# Tuning a minibinder against sarcosine oxidase subunit gamma

The target is sarcosine oxidase subunit gamma from Alphaproteobacteria.

Target sequence: MADLLRDMPLSADVIDYSELKIKPQHLGVVMVQQSDIVAKSPRDLPSFGNVMMQDGVTIFSAIPNQWLHICQLDKIDEAIANYKAKITSENIVISCMSDQYIVFEINGDQAQNLLAKGCELDLSISNFKQNSCARTLLAHLNVVIWRETDDGFKLLIDASFAAHLWLWLEGAALEFG

Starting binder sequence: MSLREIMKKIRKFRKRIEKALKKDDDVSEEEVKELYEEMRRILKEARKYKKNKEVRKYLDKLTDALLELMIKYEQ

Predicted complex (target, then binder):
Amino acid sequence: MADLLRDMPLSADVIDYSELKIKPQHLGVVMVQQSDIVAKSPRDLPSFGNVMMQDGVTIFSAIPNQWLHICQLDKIDEAIANYKAKITSENIVISCMSDQYIVFEINGDQAQNLLAKGCELDLSISNFKQNSCARTLLAHLNVVIWRETDDGFKLLIDASFAAHLWLWLEGAALEFG
Amino acid sequence: MSLREIMKKIRKFRKRIEKALKKDDDVSEEEVKELYEEMRRILKEARKYKKNKEVRKYLDKLTDALLELMIKYEQ
Repeated sequence: MADLLRDMPLSADVIDYSELKIKPQHLGVVMVQQSDIVAKSPRDLPSFGNVMMQDGVTIFSAIPNQWLHICQLDKIDEAIANYKAKITSENIVISCMSDQYIVFEINGDQAQNLLAKGCELDLSISNFKQNSCARTLLAHLNVVIWRETDDGFKLLIDASFAAHLWLWLEGAALEFG
Repeated sequence: MSLREIMKKIRKFRKRIEKALKKDDDVSEEEVKELYEEMRRILKEARKYKKNKEVRKYLDKLTDALLELMIKYEQ
């Protein structure tokens, strides 16, 4: 499998238009999975399809009984340690997934219009409210999308497809420049 | 680069991608990387024509074709 990510200049090649900003990020990603059907869901975690933000950590569930925790890379070890200290059940698996994913920030008045060019999900605010998340396709690529503000979205994608998503975003954004 | 020149470049590059799509399992990592970098150069050159609907239409088709190739390669 090709690793095209190495050729992607994450910090130097952003889109920064007045109504549209797109920035790829390599963030800390911790996956928490509940393996036991009968076990009670952990407290203080969002329900399926929802996002919670707490203490600089974004937490969401886009797959039943699975939660992703998104934070700065330098906070990942602390986040894992804090979680392990709170979890006494053998039914919870905690995995660091930071190397598996890239996050794209998409902000601005044109963010929704940009994403609508390639996304099957209805991204209108009435159907995809603030702090909603979903697994969907964007330009035929599997992503998790979540809305943080009226004009702000984030996309999570497998790192092996980050260059593909960046290419589509660059082309799609051209008209908004 | 003039509009005529960028459109000629786009059409030529599209043929190159279409040829690569027909190769099944023969597309190398080096070739995919070269096509990706060339597409990014074309997008940068096309920025001066960002308000031209015809240029955008052809770029969308070009991007779609290259994306199909890149997805096939990753699978």

Every structure and effect described here is a computed prediction, untested by experiment.

## 1. V32I/K50R/D64M

V32I/K50R/D64M is likely beneficial for binding, relative to the starting design. In the binder's loop, R50 keeps the lysine's contacts with target L174 and G177 and adds a hydrogen bond to the G177 backbone. I32 on helix 2 now grazes target L5, and M64 on helix 3 brushes target H140 and W168, where neither predecessor made steady contact. Any of these could contribute, and all three enter the baseline, the best design so far.

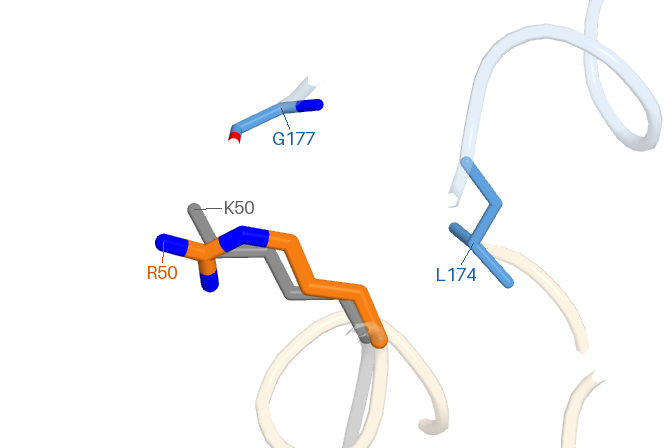
K50R beside target L174 and G177, with the old side chain gray, the new one orange and target residues blue. In every panel, a dashed line is a polar contact in that particular model; the description keeps to bonds found in a majority of the models.

## 2. L43I/D60S/M70I

Following L43I/D60S/M70I, the binder is predicted to bind about as tightly as the baseline. I43, on helix 2, rests against target E170 and G171 as leucine did, while S60 gives up only faint contacts. I70, on helix 3, stays against target H164 and trades target A163 for L5, though the backbone hydrogen bond to H164 disappears. The baseline stays.

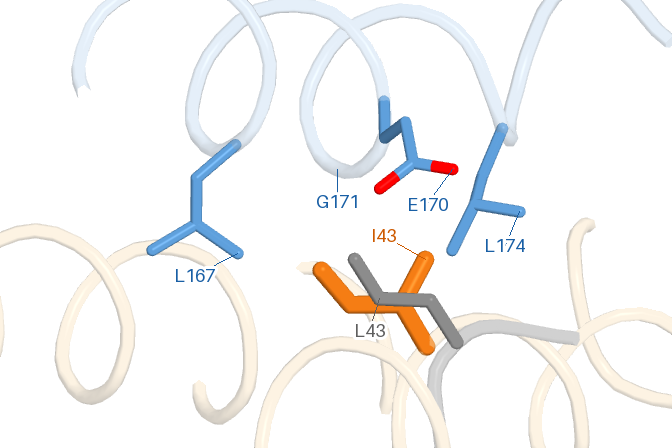
L43I with target L167, E170, G171 and L174.

## 3. E37Q/K44R/K51L

If E37Q/K44R/K51L is made, the binder is expected to bind worse. R44 gains a salt bridge with target D13, but Q37 and L51 lose light contacts, and binder R50 comes away from target L174 and G177. Disturbing the loop's hold on the target's C-terminus may outweigh the new charge pair. The mutant is dropped.

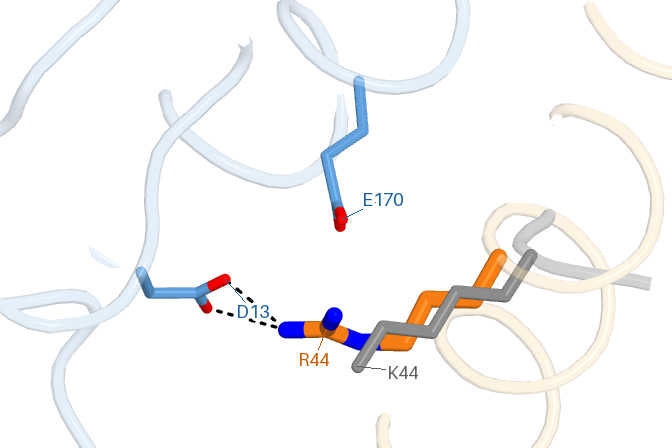
K44R with target D13 and E170.

## 4. L67P/I71H

L67P/I71H is likely very detrimental to binding, relative to the baseline. P67 still meets target H164, but proline lacks a backbone NH and may distort helix 3. H71 gives up the isoleucine's hydrophobic contact with target L141, and binder T63 loses target L167. Either substitution could be responsible, and neither is kept.

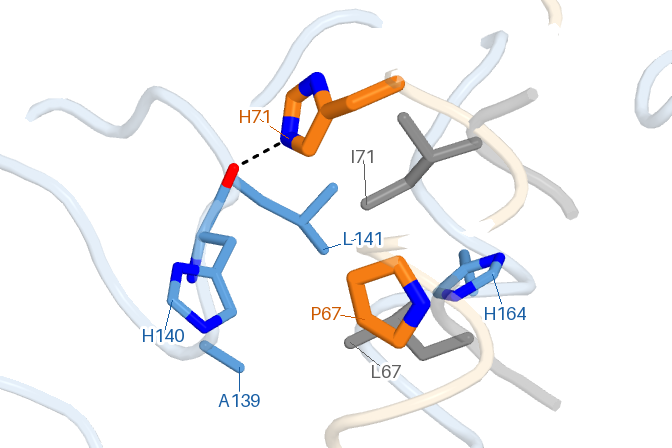
L67P and I71H with target A139, H140, L141 and H164.

## 5. Y36F/E37V/R47L/L67N

Following Y36F/E37V/R47L/L67N, the binder is predicted to bind far less tightly. F36, on helix 2, preserves the ring's contacts with target M8, A163 and L167, but has no hydroxyl to bond to the A163 backbone. N67 replaces nonpolar packing against target H164 with a hydrogen bond to its backbone. Both are plausible costs, while V37 loses only a slight contact and L47 settles against target L174. The baseline stands.

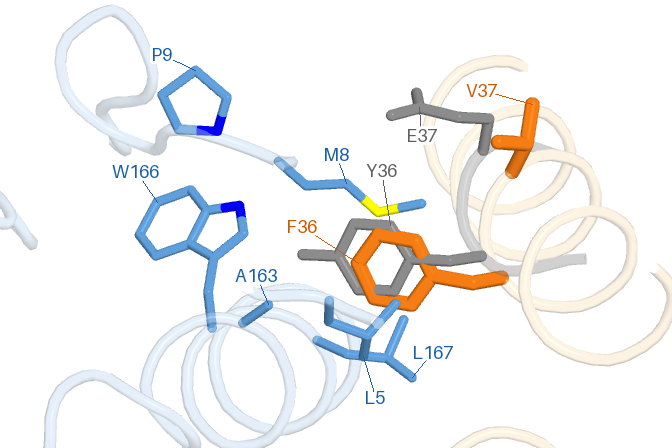
Y36F and E37V with target L5, M8, P9, A163, W166 and L167.

## 6. Y36L/L43A/K51N/M64E

If Y36L/L43A/K51N/M64E is made, the binder is expected to bind much worse. L36 retains only target M8, losing A163 and L167. The short A43 hardly reaches target E170, and N51 and E64 make no steady contact. Binder T63 and L66 also leave target L167, so a broad loss of hydrophobic packing is a reasonable explanation. None of the four is kept.

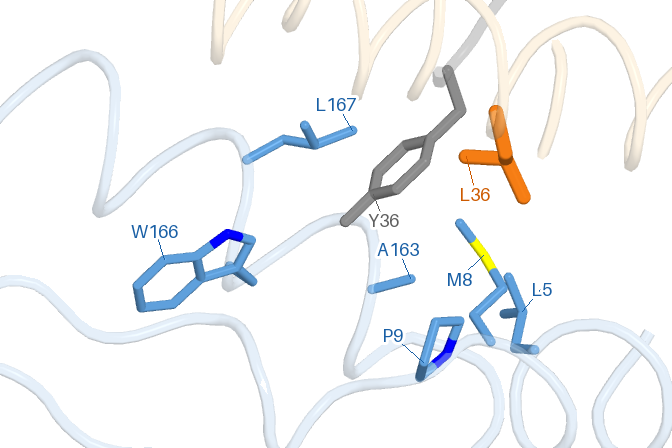
Y36L with target L5, M8, P9, A163, W166 and L167.

## 7. E37M/D60G/M70L/Y73M

E37M/D60G/M70L/Y73M is likely neutral for binding, relative to the baseline. M37 and M73 gain packing with target M8 and M1, and G60 sheds only weak contacts. L70 behaves like the earlier isoleucine, touching target L5 and H164, so position 70 seems to accept several sizeable hydrophobic side chains. The baseline is unchanged.

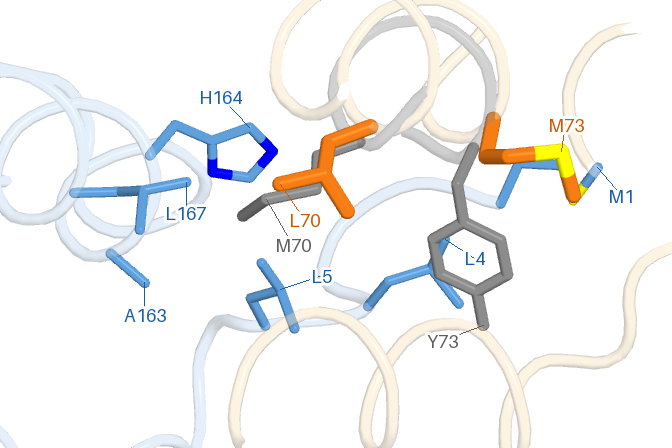
M70L and Y73M with target M1, L4, L5, A163, H164 and L167.

## 8. M39R/L59I/L67I

Following M39R/L59I/L67I, the binder should, by prediction, hold the target about as tightly as the baseline. R39 keeps the contact with target L167, bonds to its backbone and forms a salt bridge with target E170, perhaps repaying only the cost of shielding a charge from water. I59 loses a faint contact, and I67 shifts from target H164 to W168, remaining a bulky nonpolar partner. The mutant is not adopted.

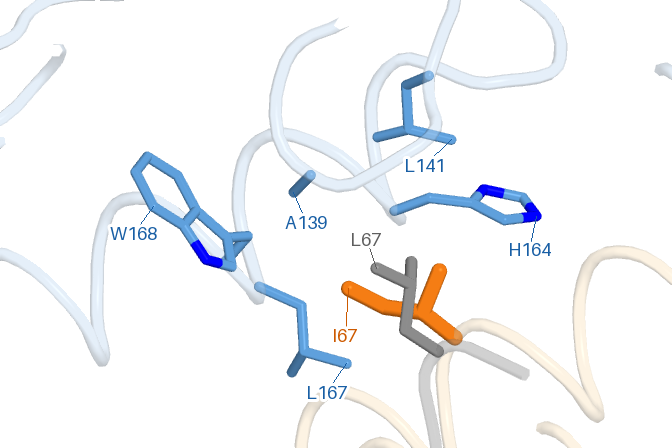
L67I with target A139, L141, H164, L167 and W168.

## 9. R56Y/M64N

If R56Y/M64N is made, the binder is expected to bind worse. Y56, on helix 3, still lies against target E175 but offers no positive charge to complement it. N64 is shorter and more polar than methionine, and keeps only the light touch on target W168. Either change could explain the decline, and the baseline stays.

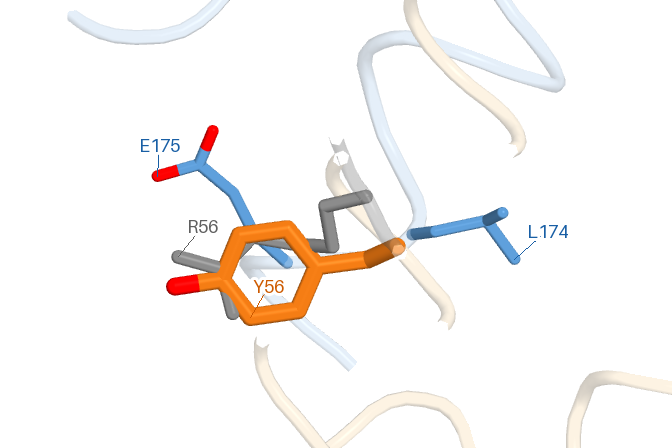
R56Y with target L174 and E175.

## 10. R56Y/L67A

R56Y/L67A is likely strongly detrimental to binding, relative to the baseline. Y56 and A67 still contact target E175 and H164 respectively, but binder E74 loses H164. The previous mutant shared R56Y and suffered less, which points toward L67A: a methyl group probably fills too little of the leucine's space. Both substitutions are discarded.

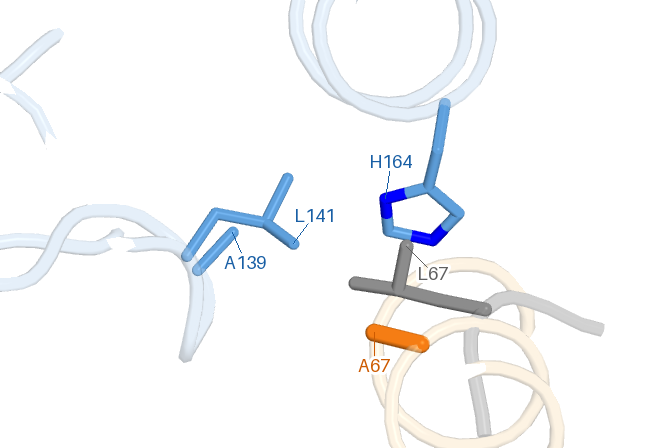
L67A with target A139, L141 and H164.

## 11. L43I/Y73A

Following L43I/Y73A, the binder is predicted to bind more tightly. I43 adds target L174 to its contacts with E170 and G171. A73 meets target M1, which the tyrosine did not, and binder E74 bonds to the backbone of target A2. Since L43I also appeared in a neutral mutant, the gain may depend on making room for the target's N-terminus. Both substitutions join the baseline.

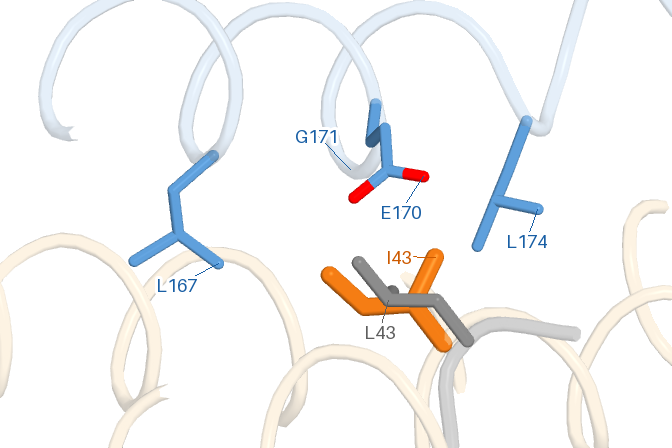
L43I with target L167, E170, G171 and L174.

## 12. R47F/L67I/E68D/E74S

If R47F/L67I/E68D/E74S is made, the binder is expected to bind better. Where arginine met only target L174, the broad ring of F47 also covers target Y17 and G177. On helix 3, D68 gains a hydrogen bond to target H140, I67 keeps target W168 but leaves H164, and the small S74 retains only target F161. The new contacts may outweigh the losses, though no substitution is isolated. All four are carried forward.

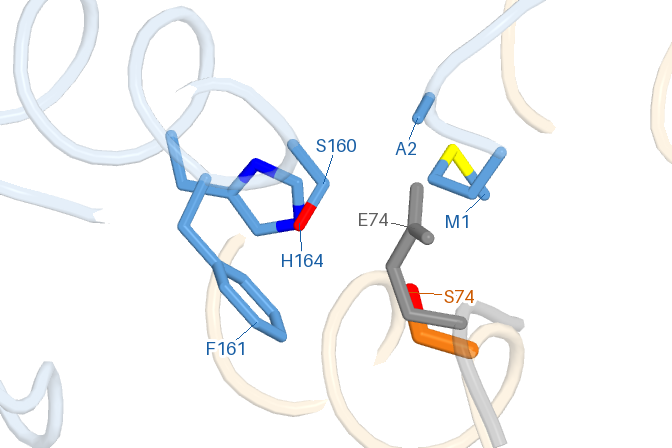
E74S with target M1, A2, S160, F161 and H164.

## 13. M70S/S74T

M70S/S74T is likely detrimental to binding, relative to the baseline. S70 hydrogen-bonds to target H164, and T74 moves from target F161 to M1. Meanwhile binder L66, I67 and I71 lose target L167, W168 and L141 respectively. Given that isoleucine and leucine were tolerated at 70, helix 3 may need nonpolar bulk there to seat properly, although T74 could share the blame. The baseline holds.

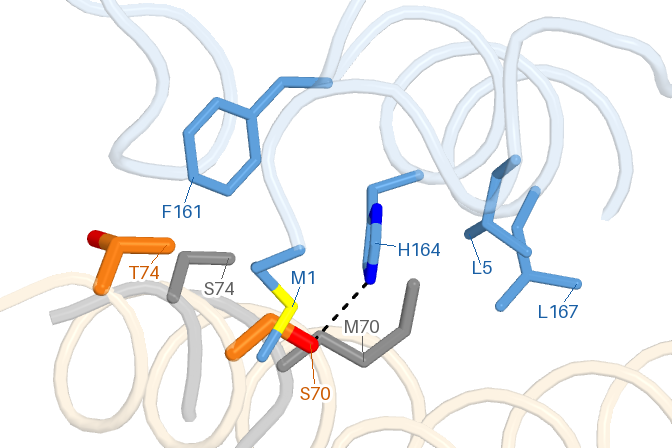
M70S and S74T with target M1, L5, F161, H164 and L167.

## 14. K33A/D60A

Following K33A/D60A, the binder is predicted to bind about as tightly as the baseline. A33 still touches target L4, suggesting that the lysine's long chain is dispensable. A60 loses glancing contacts with target K117 and G171, as serine and glycine did without apparent cost. Neither is adopted.

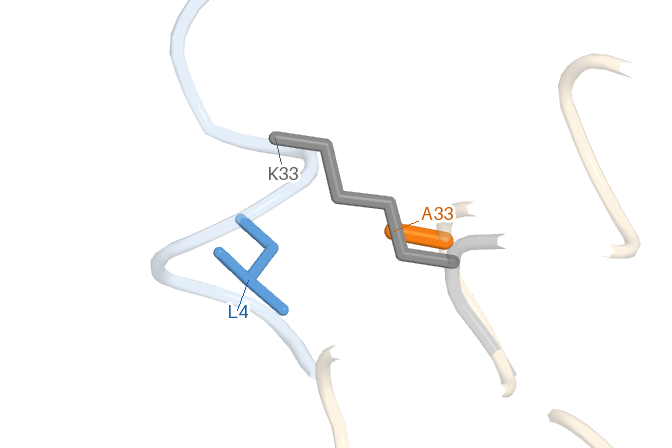
K33A with target L4.

## 15. E37N/K51S/L59K

If E37N/K51S/L59K is made, the binder is expected to bind about equally well. S51 loses the loop's hydrogen bonds to the backbone of target E175 and G177. K59, on helix 3, bonds to the backbone of target G171 and leans on L174, which may compensate. N37 only skims target M8. The baseline remains.

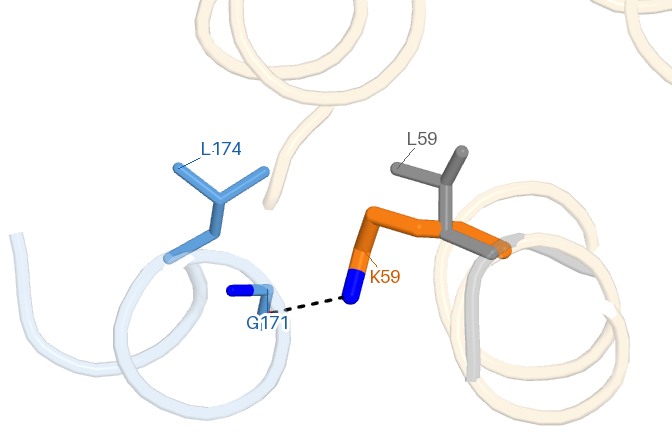
L59K with target G171 and L174.

## 16. K33Y/E37P/L59V/D68E

K33Y/E37P/L59V/D68E is likely neutral for binding, relative to the baseline. Y33 keeps target L4, P37 makes no steady contact, and V59 fits against target G171 and L174. E68 loses the hydrogen bond to target H140, so that bond appears not to be essential. Nothing is carried forward.

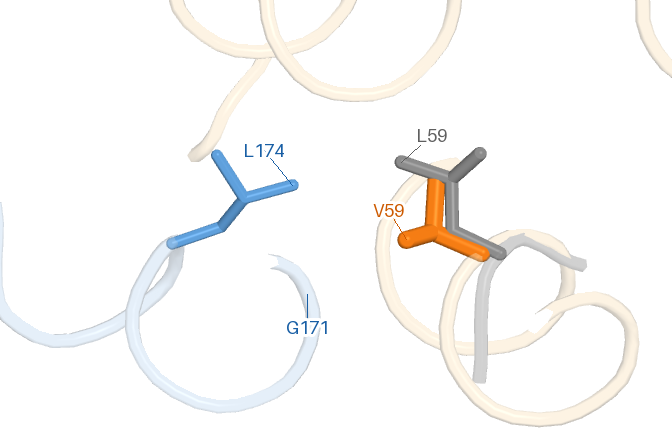
L59V with target G171 and L174.

## 17. F47L/A73V

Following F47L/A73V, the binder is predicted to bind roughly as tightly as the baseline. L47 keeps target L174 but lets go of Y17 and G177, and V73 loses a faint contact with target M1. The contacts do not explain why these losses cost so little, and the result cautions against crediting F47 alone for the earlier gain. The baseline is retained.

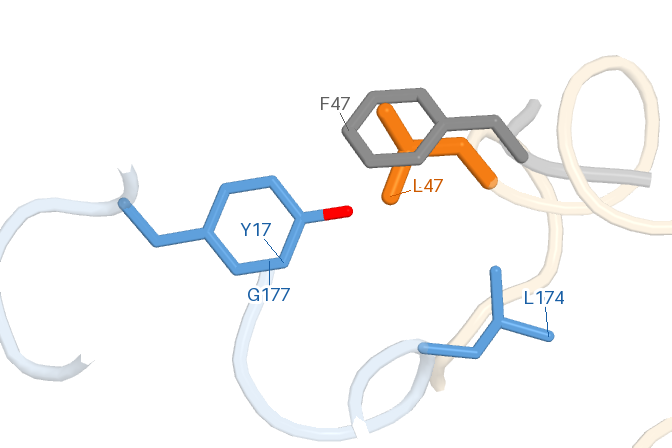
F47L with target Y17, L174 and G177.

## 18. E29M/R40Y/A46R/S74I

If E29M/R40Y/A46R/S74I is made, the binder is expected to bind far worse. The complex can no longer be modelled reliably, so the new contacts are unknown. Tyrosine cannot reproduce the salt bridges from binder R40 to target D13 and E170, making it a natural suspect, but the other three substitutions cannot be cleared. The mutant is dropped.

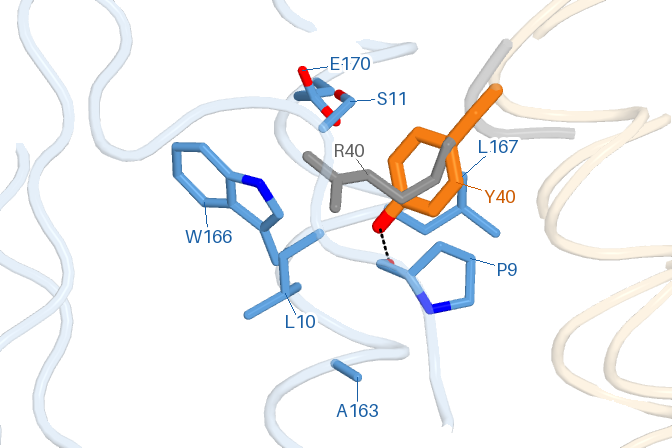
R40Y with target P9, L10, S11, A163, W166, L167 and E170.

## What this target wants from a binder

The best design is mutant 12, carrying V32I/L43I/R47F/K50R/D64M/L67I/E68D/Y73A/E74S. Its interface is modelled confidently, and it is predicted to bind far better than the starting design.

Final binder sequence: MSLREIMKKIRKFRKRIEKALKKDDDVSEEEIKELYEEMRRIIKEAFKYRKNKEVRKYLDKLTMALIDLMIKASQ

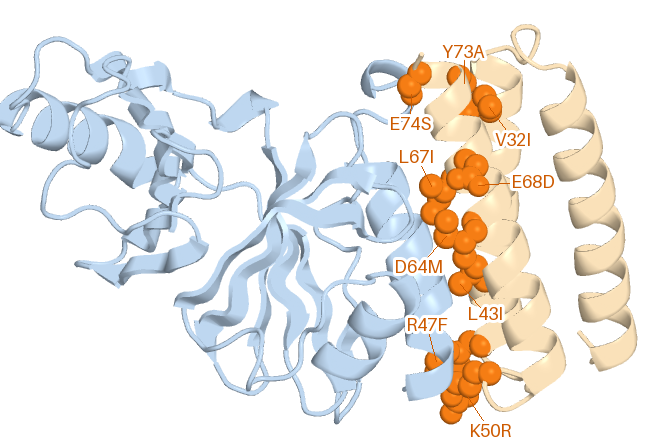
The final complex, with the target pale blue, the binder pale orange and side chains that differ from the start as orange spheres.

The predictions favor a largely hydrophobic face on binder helices 2 and 3, laid against the target's C-terminal helix. The clearest preference is for leucine or isoleucine at binder position 67, beside target H164 and W168. Sizeable nonpolar side chains also suit binder positions 43 and 47 near target L174, 64 and 71 near target H140 and L141, and 70 against target H164. Binder M39, T63 and L66 surround target L167.

The favored polar groups are binder Y36, bonding to the backbone of target A163; R40, pairing with target D13 and E170; R50, bonding to target G177; and R56, beside target E175. The best design has small residues at 73 and 74, near the target's N-terminus, while binder positions 33, 37, 59 and 60 appear permissive.

The predictions argue against proline, alanine or asparagine at binder position 67, polar replacements at 64, 70 or 71, and removing Y36 or R40, though each was tested alongside other changes. They favor preserving nonpolar packing over trading it for an extra hydrogen bond.